The starting design is an antibody Fv that has no reliably modelled position on its target, the bacterial divalent-cation tolerance protein CutA. All structures and binding effects here are computed, and none has been measured.

Target sequence: MTNGGPALVVLVTVPSDAQAVELGQRLVDERLAACVNVVPGITSIFMWEGRREEAAETLLLIKTRREGYPALQQRILELHPYSVPEILALAVVEGSPAYLQWVRDSVPVEGR

Starting design: VH: QVQLQESGPGLVKPSETLSLTCTVSGFDINSYGLHWVRQAPGKGLEWLGVIVSSGIPLYNTPFTSRLTISVDTSKNQFSLKLSSVTAADTAVYYCARESKHGKFHWGQGTLVTVSS VL: EIVLTQSPDFQSVTPKEKVTITCRASQSIDKSLHWYQQKPDQSPKLLIKHASTLESGIPSRFSGSGSGTDFTLTINSLEAEDAATYYCQQVYTRPFTFGQGTKLEIK

Predicted starting complex, target first:
Amino acid sequence: MTNGGPALVVLVTVPSDAQAVELGQRLVDERLAACVNVVPGITSIFMWEGRREEAAETLLLIKTRREGYPALQQRILELHPYSVPEILALAVVEGSPAYLQWVRDSVPVEGR
Amino acid sequence: QVQLQESGPGLVKPSETLSLTCTVSGFDINSYGLHWVRQAPGKGLEWLGVIVSSGIPLYNTPFTSRLTISVDTSKNQFSLKLSSVTAADTAVYYCARESKHGKFHWGQGTLVTVSS
Amino acid sequence: EIVLTQSPDFQSVTPKEKVTITCRASQSIDKSLHWYQQKPDQSPKLLIKHASTLESGIPSRFSGSGSGTDFTLTINSLEAEDAATYYCQQVYTRPFTFGQGTKLEIK
Repeated sequence: MTNGGPALVVLVTVPSDAQAVELGQRLVDERLAACVNVVPGITSIFMWEGRREEAAETLLLIKTRREGYPALQQRILELHPYSVPEILALAVVEGSPAYLQWVRDSVPVEGR
Repeated sequence: QVQLQESGPGLVKPSETLSLTCTVSGFDINSYGLHWVRQAPGKGLEWLGVIVSSGIPLYNTPFTSRLTISVDTSKNQFSLKLSSVTAADTAVYYCARESKHGKFHWGQGTLVTVSS
Repeated sequence: EIVLTQSPDFQSVTPKEKVTITCRASQSIDKSLHWYQQKPDQSPKLLIKHASTLESGIPSRFSGSGSGTDFTLTINSLEAEDAATYYCQQVYTRPFTFGQGTKLEIK
């Protein structure tokens, strides 16, 4: 795939495992994602109002196609417990062809 | 310093539209969730809705037909319009900014009375 | 929508006593619950975030506990300035609902 390819891995954090599973289920059911991995037990470390803060969170790894990303992002913003959630898309530069095709087949995009 | 200030008429007639503006400073208005919450006199807090960072409004179910929340980035303002008001809509109205992890920074509140 | 039910609705308390306020959610919200204090003619003030984390600048006599459906705000050794109304709020899913409030008065 040249110029970043059609697949993305989208990183999203949520406060709890239950919320991560619920969000992942919705995204797959609505065909906005091919697969969502739920990675529990992460620690988020950040600066807030001049102090270092730490929070236990859960990470989602969301596999989708680039053409479907705008709809995916909009849906996450609607469903996420935070109004400014962490949503970061990483381009897949290489992957097995069968898996990449499965990702595309799993996320229908209007006219594509 | 983060600041939020509600403004608008303190008196609205029944059946008219209640219109409030929240003027913000100290943050990028497009980078936070922007909420409206109200409190009827002597009663508890009632969440009305939010406009999230992408401009998507999400409303509490009883208000979906009457409530509009919108953002004017050029003025650093977001607004509430509640149509067809009755005496039951008399309340102190608060705007609030939602930061990471669901933490609210509240405005000072403004009383709106619905009366003829 | 998630209903939060606080108990008690009202409590008259003596200074230096321990006060306990409860909040029950109609479904599990994990630890996605905040506690606020509100004094007359003021906006709500955040005390406890995420069920048990004390907000910066809040006296250590305030503490929170609970997870799932049952949550508690505790004030150890009540002070006169703690006379206020207290609200829980869930931030698990929208609409972000509040409990009906608990009013504390000083005897």

Binder residues are marked VH or VL and numbered sequentially along each chain. Each variant is made from, and compared with, the working design, the best so far.

What happens when two CDR-H3 lysines, neither with a known partner, become arginines through VH K100R and K103R? Predicted binding is improved, and this becomes the working design. VH Arg100 forms salt bridges with target Glu57 and Glu86, while VH Arg103 pairs with target Glu53 and lies against Trp48. Since the charge is unchanged, the likely advantage is arginine's broad, flat guanidinium group, which suits both carboxylates and aromatic rings.

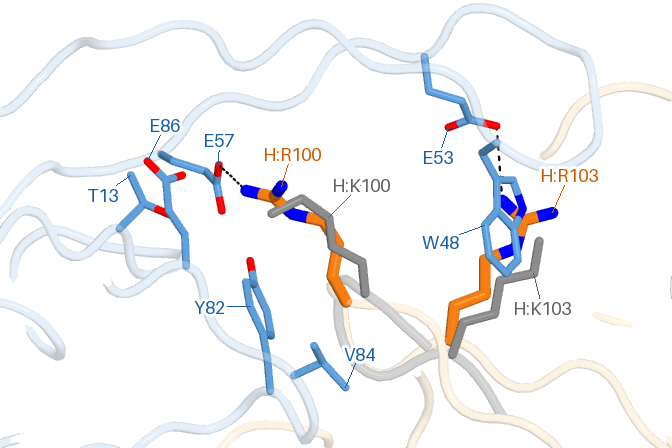
VH K100R and K103R, old side chains gray and new ones orange, with target residues including Trp48, Glu53, Glu57 and Glu86 in blue. In every panel, a dashed line is a polar contact in that particular model; a bond that most other predictions lack is treated as absent in the text.

How do VH G102V and VL Y92L fare? The glycine grazes target Tyr82, and the tyrosine contacts target Gln19 and hydrogen-bonds to Glu22. This variant underperforms in silico. The valine rests on Tyr82 and the leucine keeps the Gln19 contacts, but the Glu22 bond is gone, as is one from VL Arg94 to the backbone of target Leu77. The added packing may not repay these polar losses.

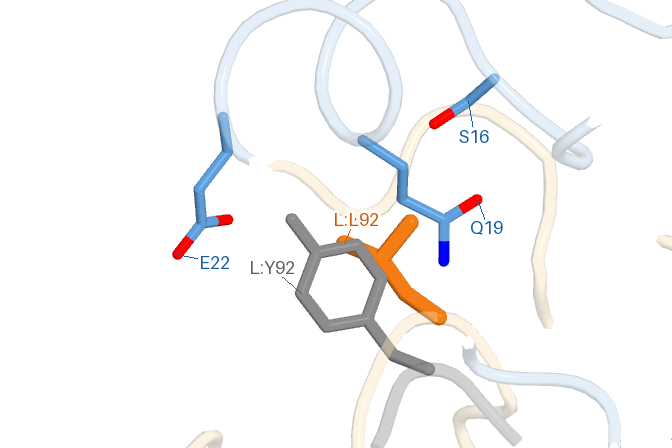
VL Y92L with target Ser16, Gln19 and Glu22.

What if VL Y92L comes instead with VH R103S, replacing the partner of target Trp48 and Glu53? Predicted binding is sharply reduced, and the Fv cannot be placed with confidence. Serine is short and uncharged, so it probably gives up both interactions, on top of any cost from losing the tyrosine.

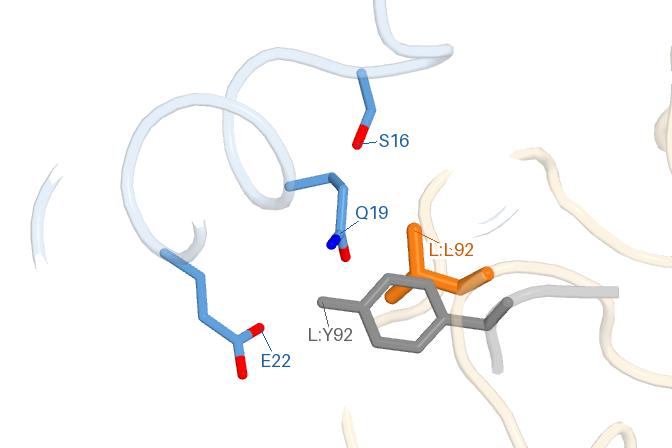
VL Y92L, one of this variant's two mutations, beside target Ser16, Gln19 and Glu22.

What follows from VH S53T and R103K? The serine has no steady partner, whereas the arginine holds target Trp48 and Glu53. The pair underperforms in silico and leaves the pose uncertain. Lysine preserves the charge, which suggests that arginine's shape matters, though the threonine may also contribute.

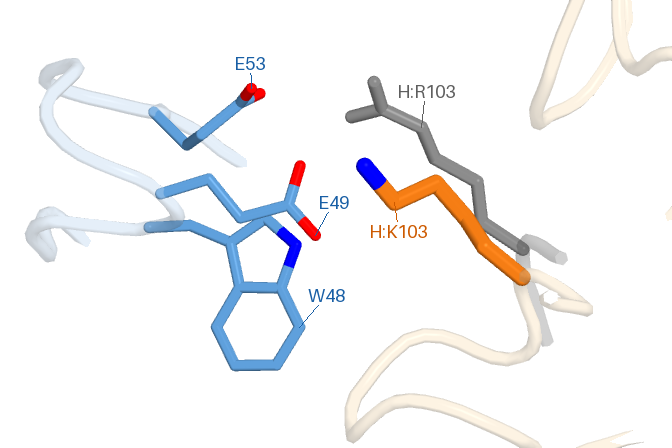
VH R103K with target Trp48, Glu49 and Glu53.

How does the interface respond to two alanines, VH G33A and S99A? The glycine brushes target Ser83 and Val84, and the serine sits against target Trp48. Predicted binding is greatly reduced, with no dependable pose to inspect. An added methyl could crowd the target loop, or either mutation could reshape a binder loop.

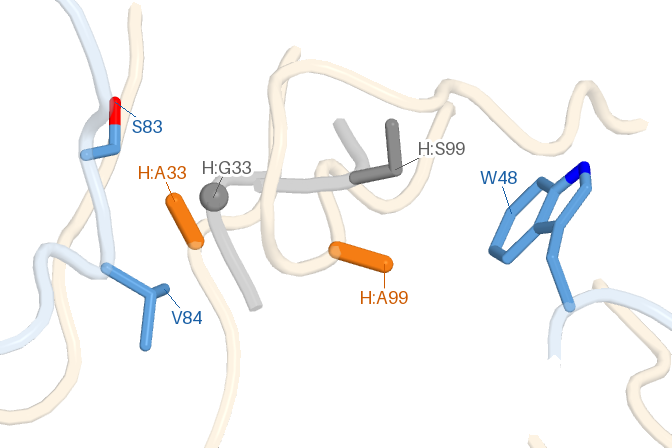
VH G33A and S99A with target Trp48, Ser83 and Val84.

And two isoleucines, VH S53I and S99I? Of these serines, only the second has a steady contact, with target Trp48. The variant underperforms in silico. VH Ile53 just reaches target Ser83 and VH Ile99 still meets Trp48, but VH His105 loses its hydrogen bond to target Glu49. The extra bulk may disturb that neighbor while adding little.

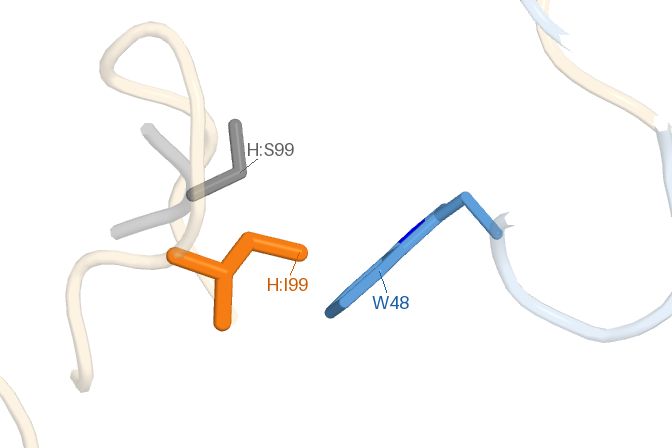
VH S99I with target Trp48.

What is the effect of the polar substitutions VH V52S and VL F96N? The valine lies against target Ser83 and the phenylalanine against target Pro81. Predicted binding is reduced, and no clear pose emerges. Both mutations remove nonpolar surface, which may be needed to cradle this target loop.

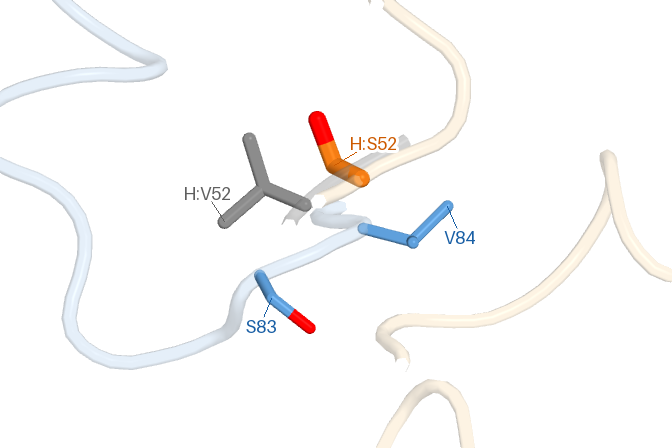
VH V52S with target Ser83 and Val84.

What about VH Y32H and V52Y, where the original residues lean on target Trp48 and Ser83, respectively? This variant underperforms by a wide margin in silico, and its placement is unresolved. Tyrosine may be too large for the valine's space, and histidine may cover Trp48 less well, but the effects cannot be separated.

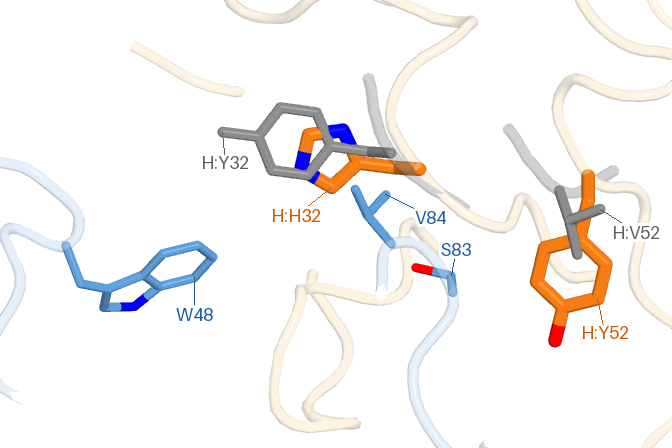
VH Y32H and V52Y with target Trp48, Ser83 and Val84.

Where do VH N30T and G102Q lead? The asparagine has no lasting contact, and the glycine only skims target Tyr82. Predicted binding is greatly improved, and both mutations join the working design. VH Gln102 lies against Tyr82 and hydrogen-bonds to the backbone of target Pro81, while VH Thr30 has no steady partner. Elsewhere, VH Ile56 and Arg100 gain packing with target Glu78 and Val84, respectively, though VL Arg94 loses its bond to target Leu77. Glutamine is the likelier contributor, since its amide offers a bond that the earlier valine could not.

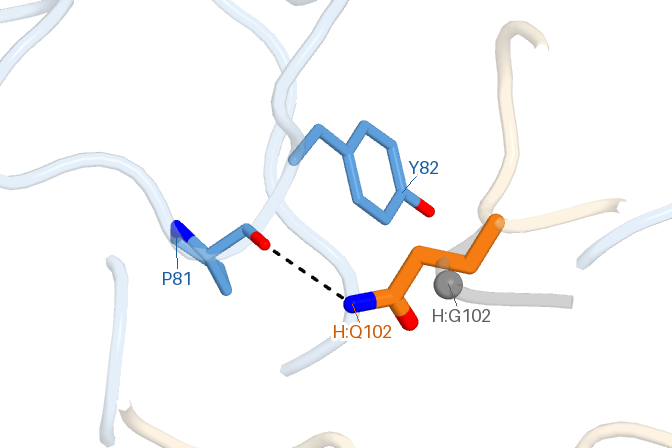
VH G102Q with target Pro81 and Tyr82.

What do VH S54G and E98P do? The serine rests on target Leu77, and the glutamate hydrogen-bonds to both the backbone and side chain of target Ser83. Predicted binding is strongly reduced. The glycine makes no steady contact, the proline hardly reaches Ser83, and VH His101 loses its bond to target Glu57. New contacts, including a bond from VH His35 to Ser83, apparently fail to compensate. Proline cannot reproduce the glutamate's bonds and may also distort CDR-H3.

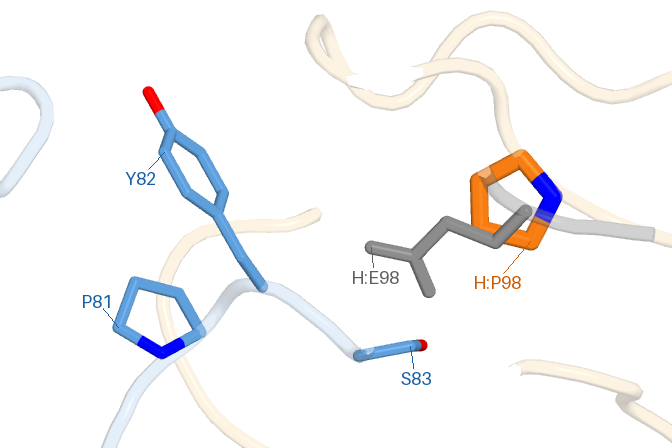
VH E98P with target Pro81, Tyr82 and Ser83.

How does VH Q102G perform alongside VL V91L? The glutamine engages target Pro81 and Tyr82, while the valine is at the edge of Pro81. In silico, the combination underperforms. Glycine retains only a faint contact with Tyr82, and leucine merely brushes target Gln19 and Pro81. This supports a role for the glutamine without isolating it.

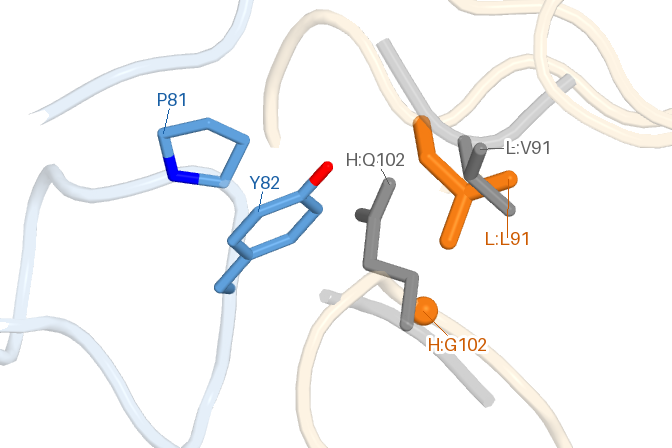
VH Q102G and VL V91L with target Pro81 and Tyr82.

What comes of VH V50L and VL S32G? The valine lightly touches target Ser83, as the serine does target Pro15 and Gln19. Predicted binding is reduced. Leucine adds no firmer contact, and glycine has no steady one. Packing is lost at target Glu78 and between VH Ser99 and target Trp48, along with a bond from VH Arg100 to target Thr13. The original residues may help position others.

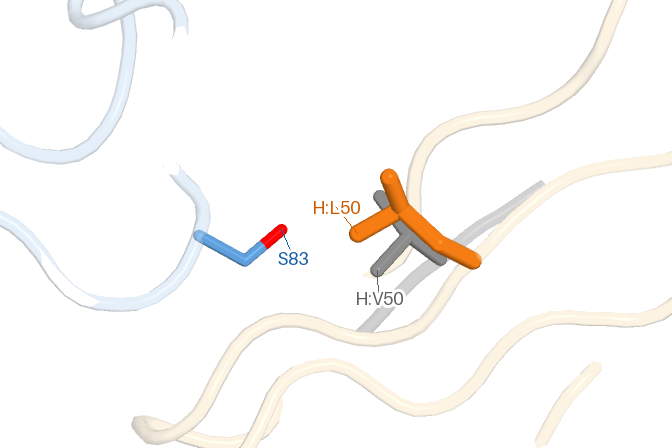
VH V50L with target Ser83.

What if one valine grows and another shrinks, through VH V52L and VL V91A? The first presses on target Ser83, and the second grazes target Pro81. The variant underperforms in silico. The new residues make much the same contacts, so these do not explain the result.

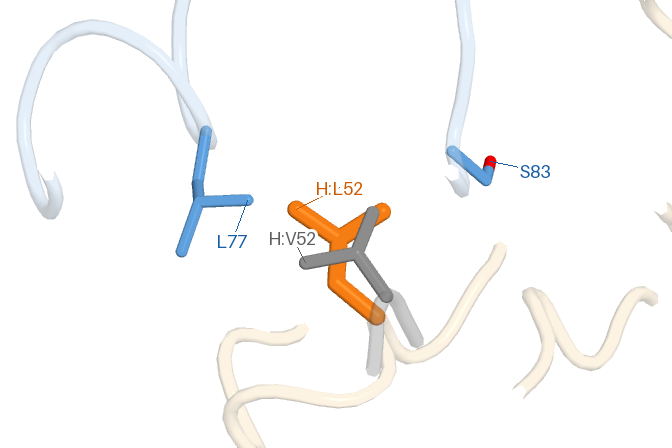
VH V52L with target Leu77 and Ser83.

How do the aromatic substitutions VH V50Y and S53F compare, when both old residues now skim target Ser83? Predicted binding is reduced. Tyrosine settles against Ser83, but phenylalanine finds no stable partner. Polar contacts rearrange, and packing is lost at target Glu78 and Val84, suggesting that the rings shift the fit.

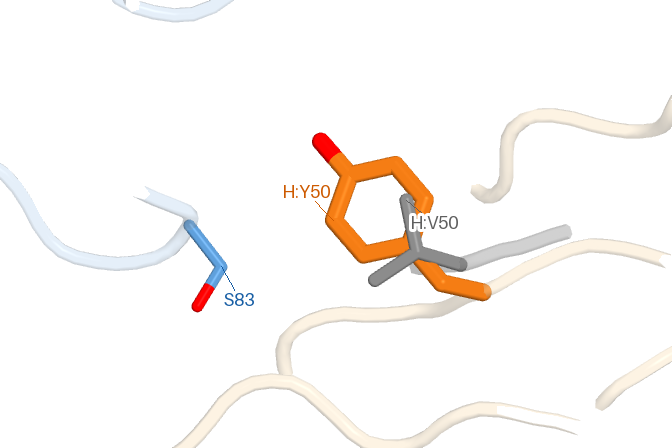
VH V50Y with target Ser83.

What happens when VH S54G is paired with VH S31N? VH Ser54 sits on target Leu77, and VH Ser31 brushes target Val84. This variant outperforms the working design in silico and replaces it. The new residues touch those same partners only lightly, but VH Arg100 and VL Arg94 gain hydrogen bonds to the backbone of target Val84 and Pro81, respectively. The benefit may be an indirect adjustment of the loops. The result also points to the proline as the main problem in the earlier S54G variant.

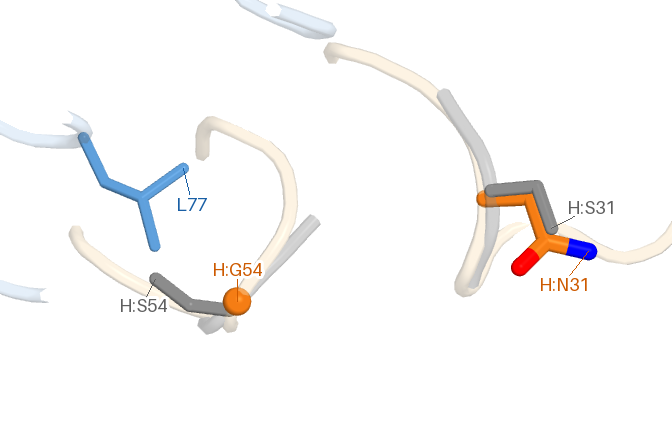
VH S54G and S31N with target Leu77.

This last variant is the best overall, with a confidently modelled interface and predicted binding greatly improved over the start. It carries VH N30T, S31N, S54G, K100R, G102Q and K103R, with VL unchanged.

Final design: VH: QVQLQESGPGLVKPSETLSLTCTVSGFDITNYGLHWVRQAPGKGLEWLGVIVSGGIPLYNTPFTSRLTISVDTSKNQFSLKLSSVTAADTAVYYCARESRHQRFHWGQGTLVTVSS VL: EIVLTQSPDFQSVTPKEKVTITCRASQSIDKSLHWYQQKPDQSPKLLIKHASTLESGIPSRFSGSGSGTDFTLTINSLEAEDAATYYCQQVYTRPFTFGQGTKLEIK

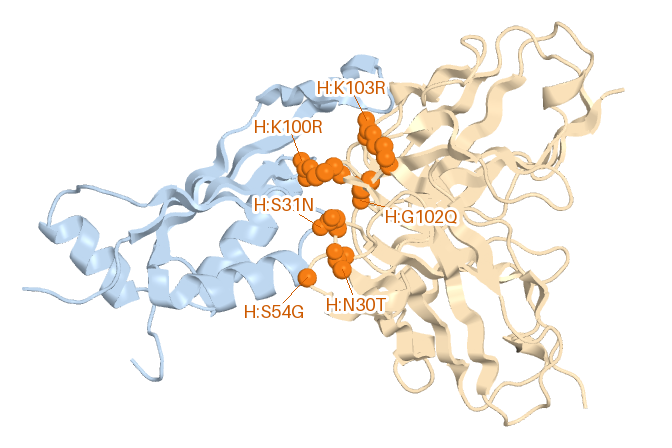
The final complex, with the target pale blue, the binder pale orange and side chains that differ from the start as orange spheres.

The predictions favor a CDR-H3 that combines polar bonds with packing against CutA's acidic and aromatic surface. Arginine suits VH 100, by target Glu86 and Val84, and VH 103, by target Glu53, Phe46 and Trp48. VH His101 and His105 likewise lie on aromatic rings while bonding to target Glu57 and Glu49, respectively.

Along the target loop from His80 to Val84, the models favor hydrogen-bonding partners: VH Ser53, Glu98 and Gln102, and VL Arg94. Modest nonpolar side chains, VH Val52 and Ile56, cover the target helix around Leu77. VL Tyr92 holds target Gln19, and VL Lys49 adds a salt bridge to target Glu53.

The predictions argue against added bulk at VH 33, 50, 52 and 53, proline at VH 98, and replacing VH Ser99, VH Arg103 or VL Tyr92. Because every mutation was tested in a pair, these preferences are inferences from combinations.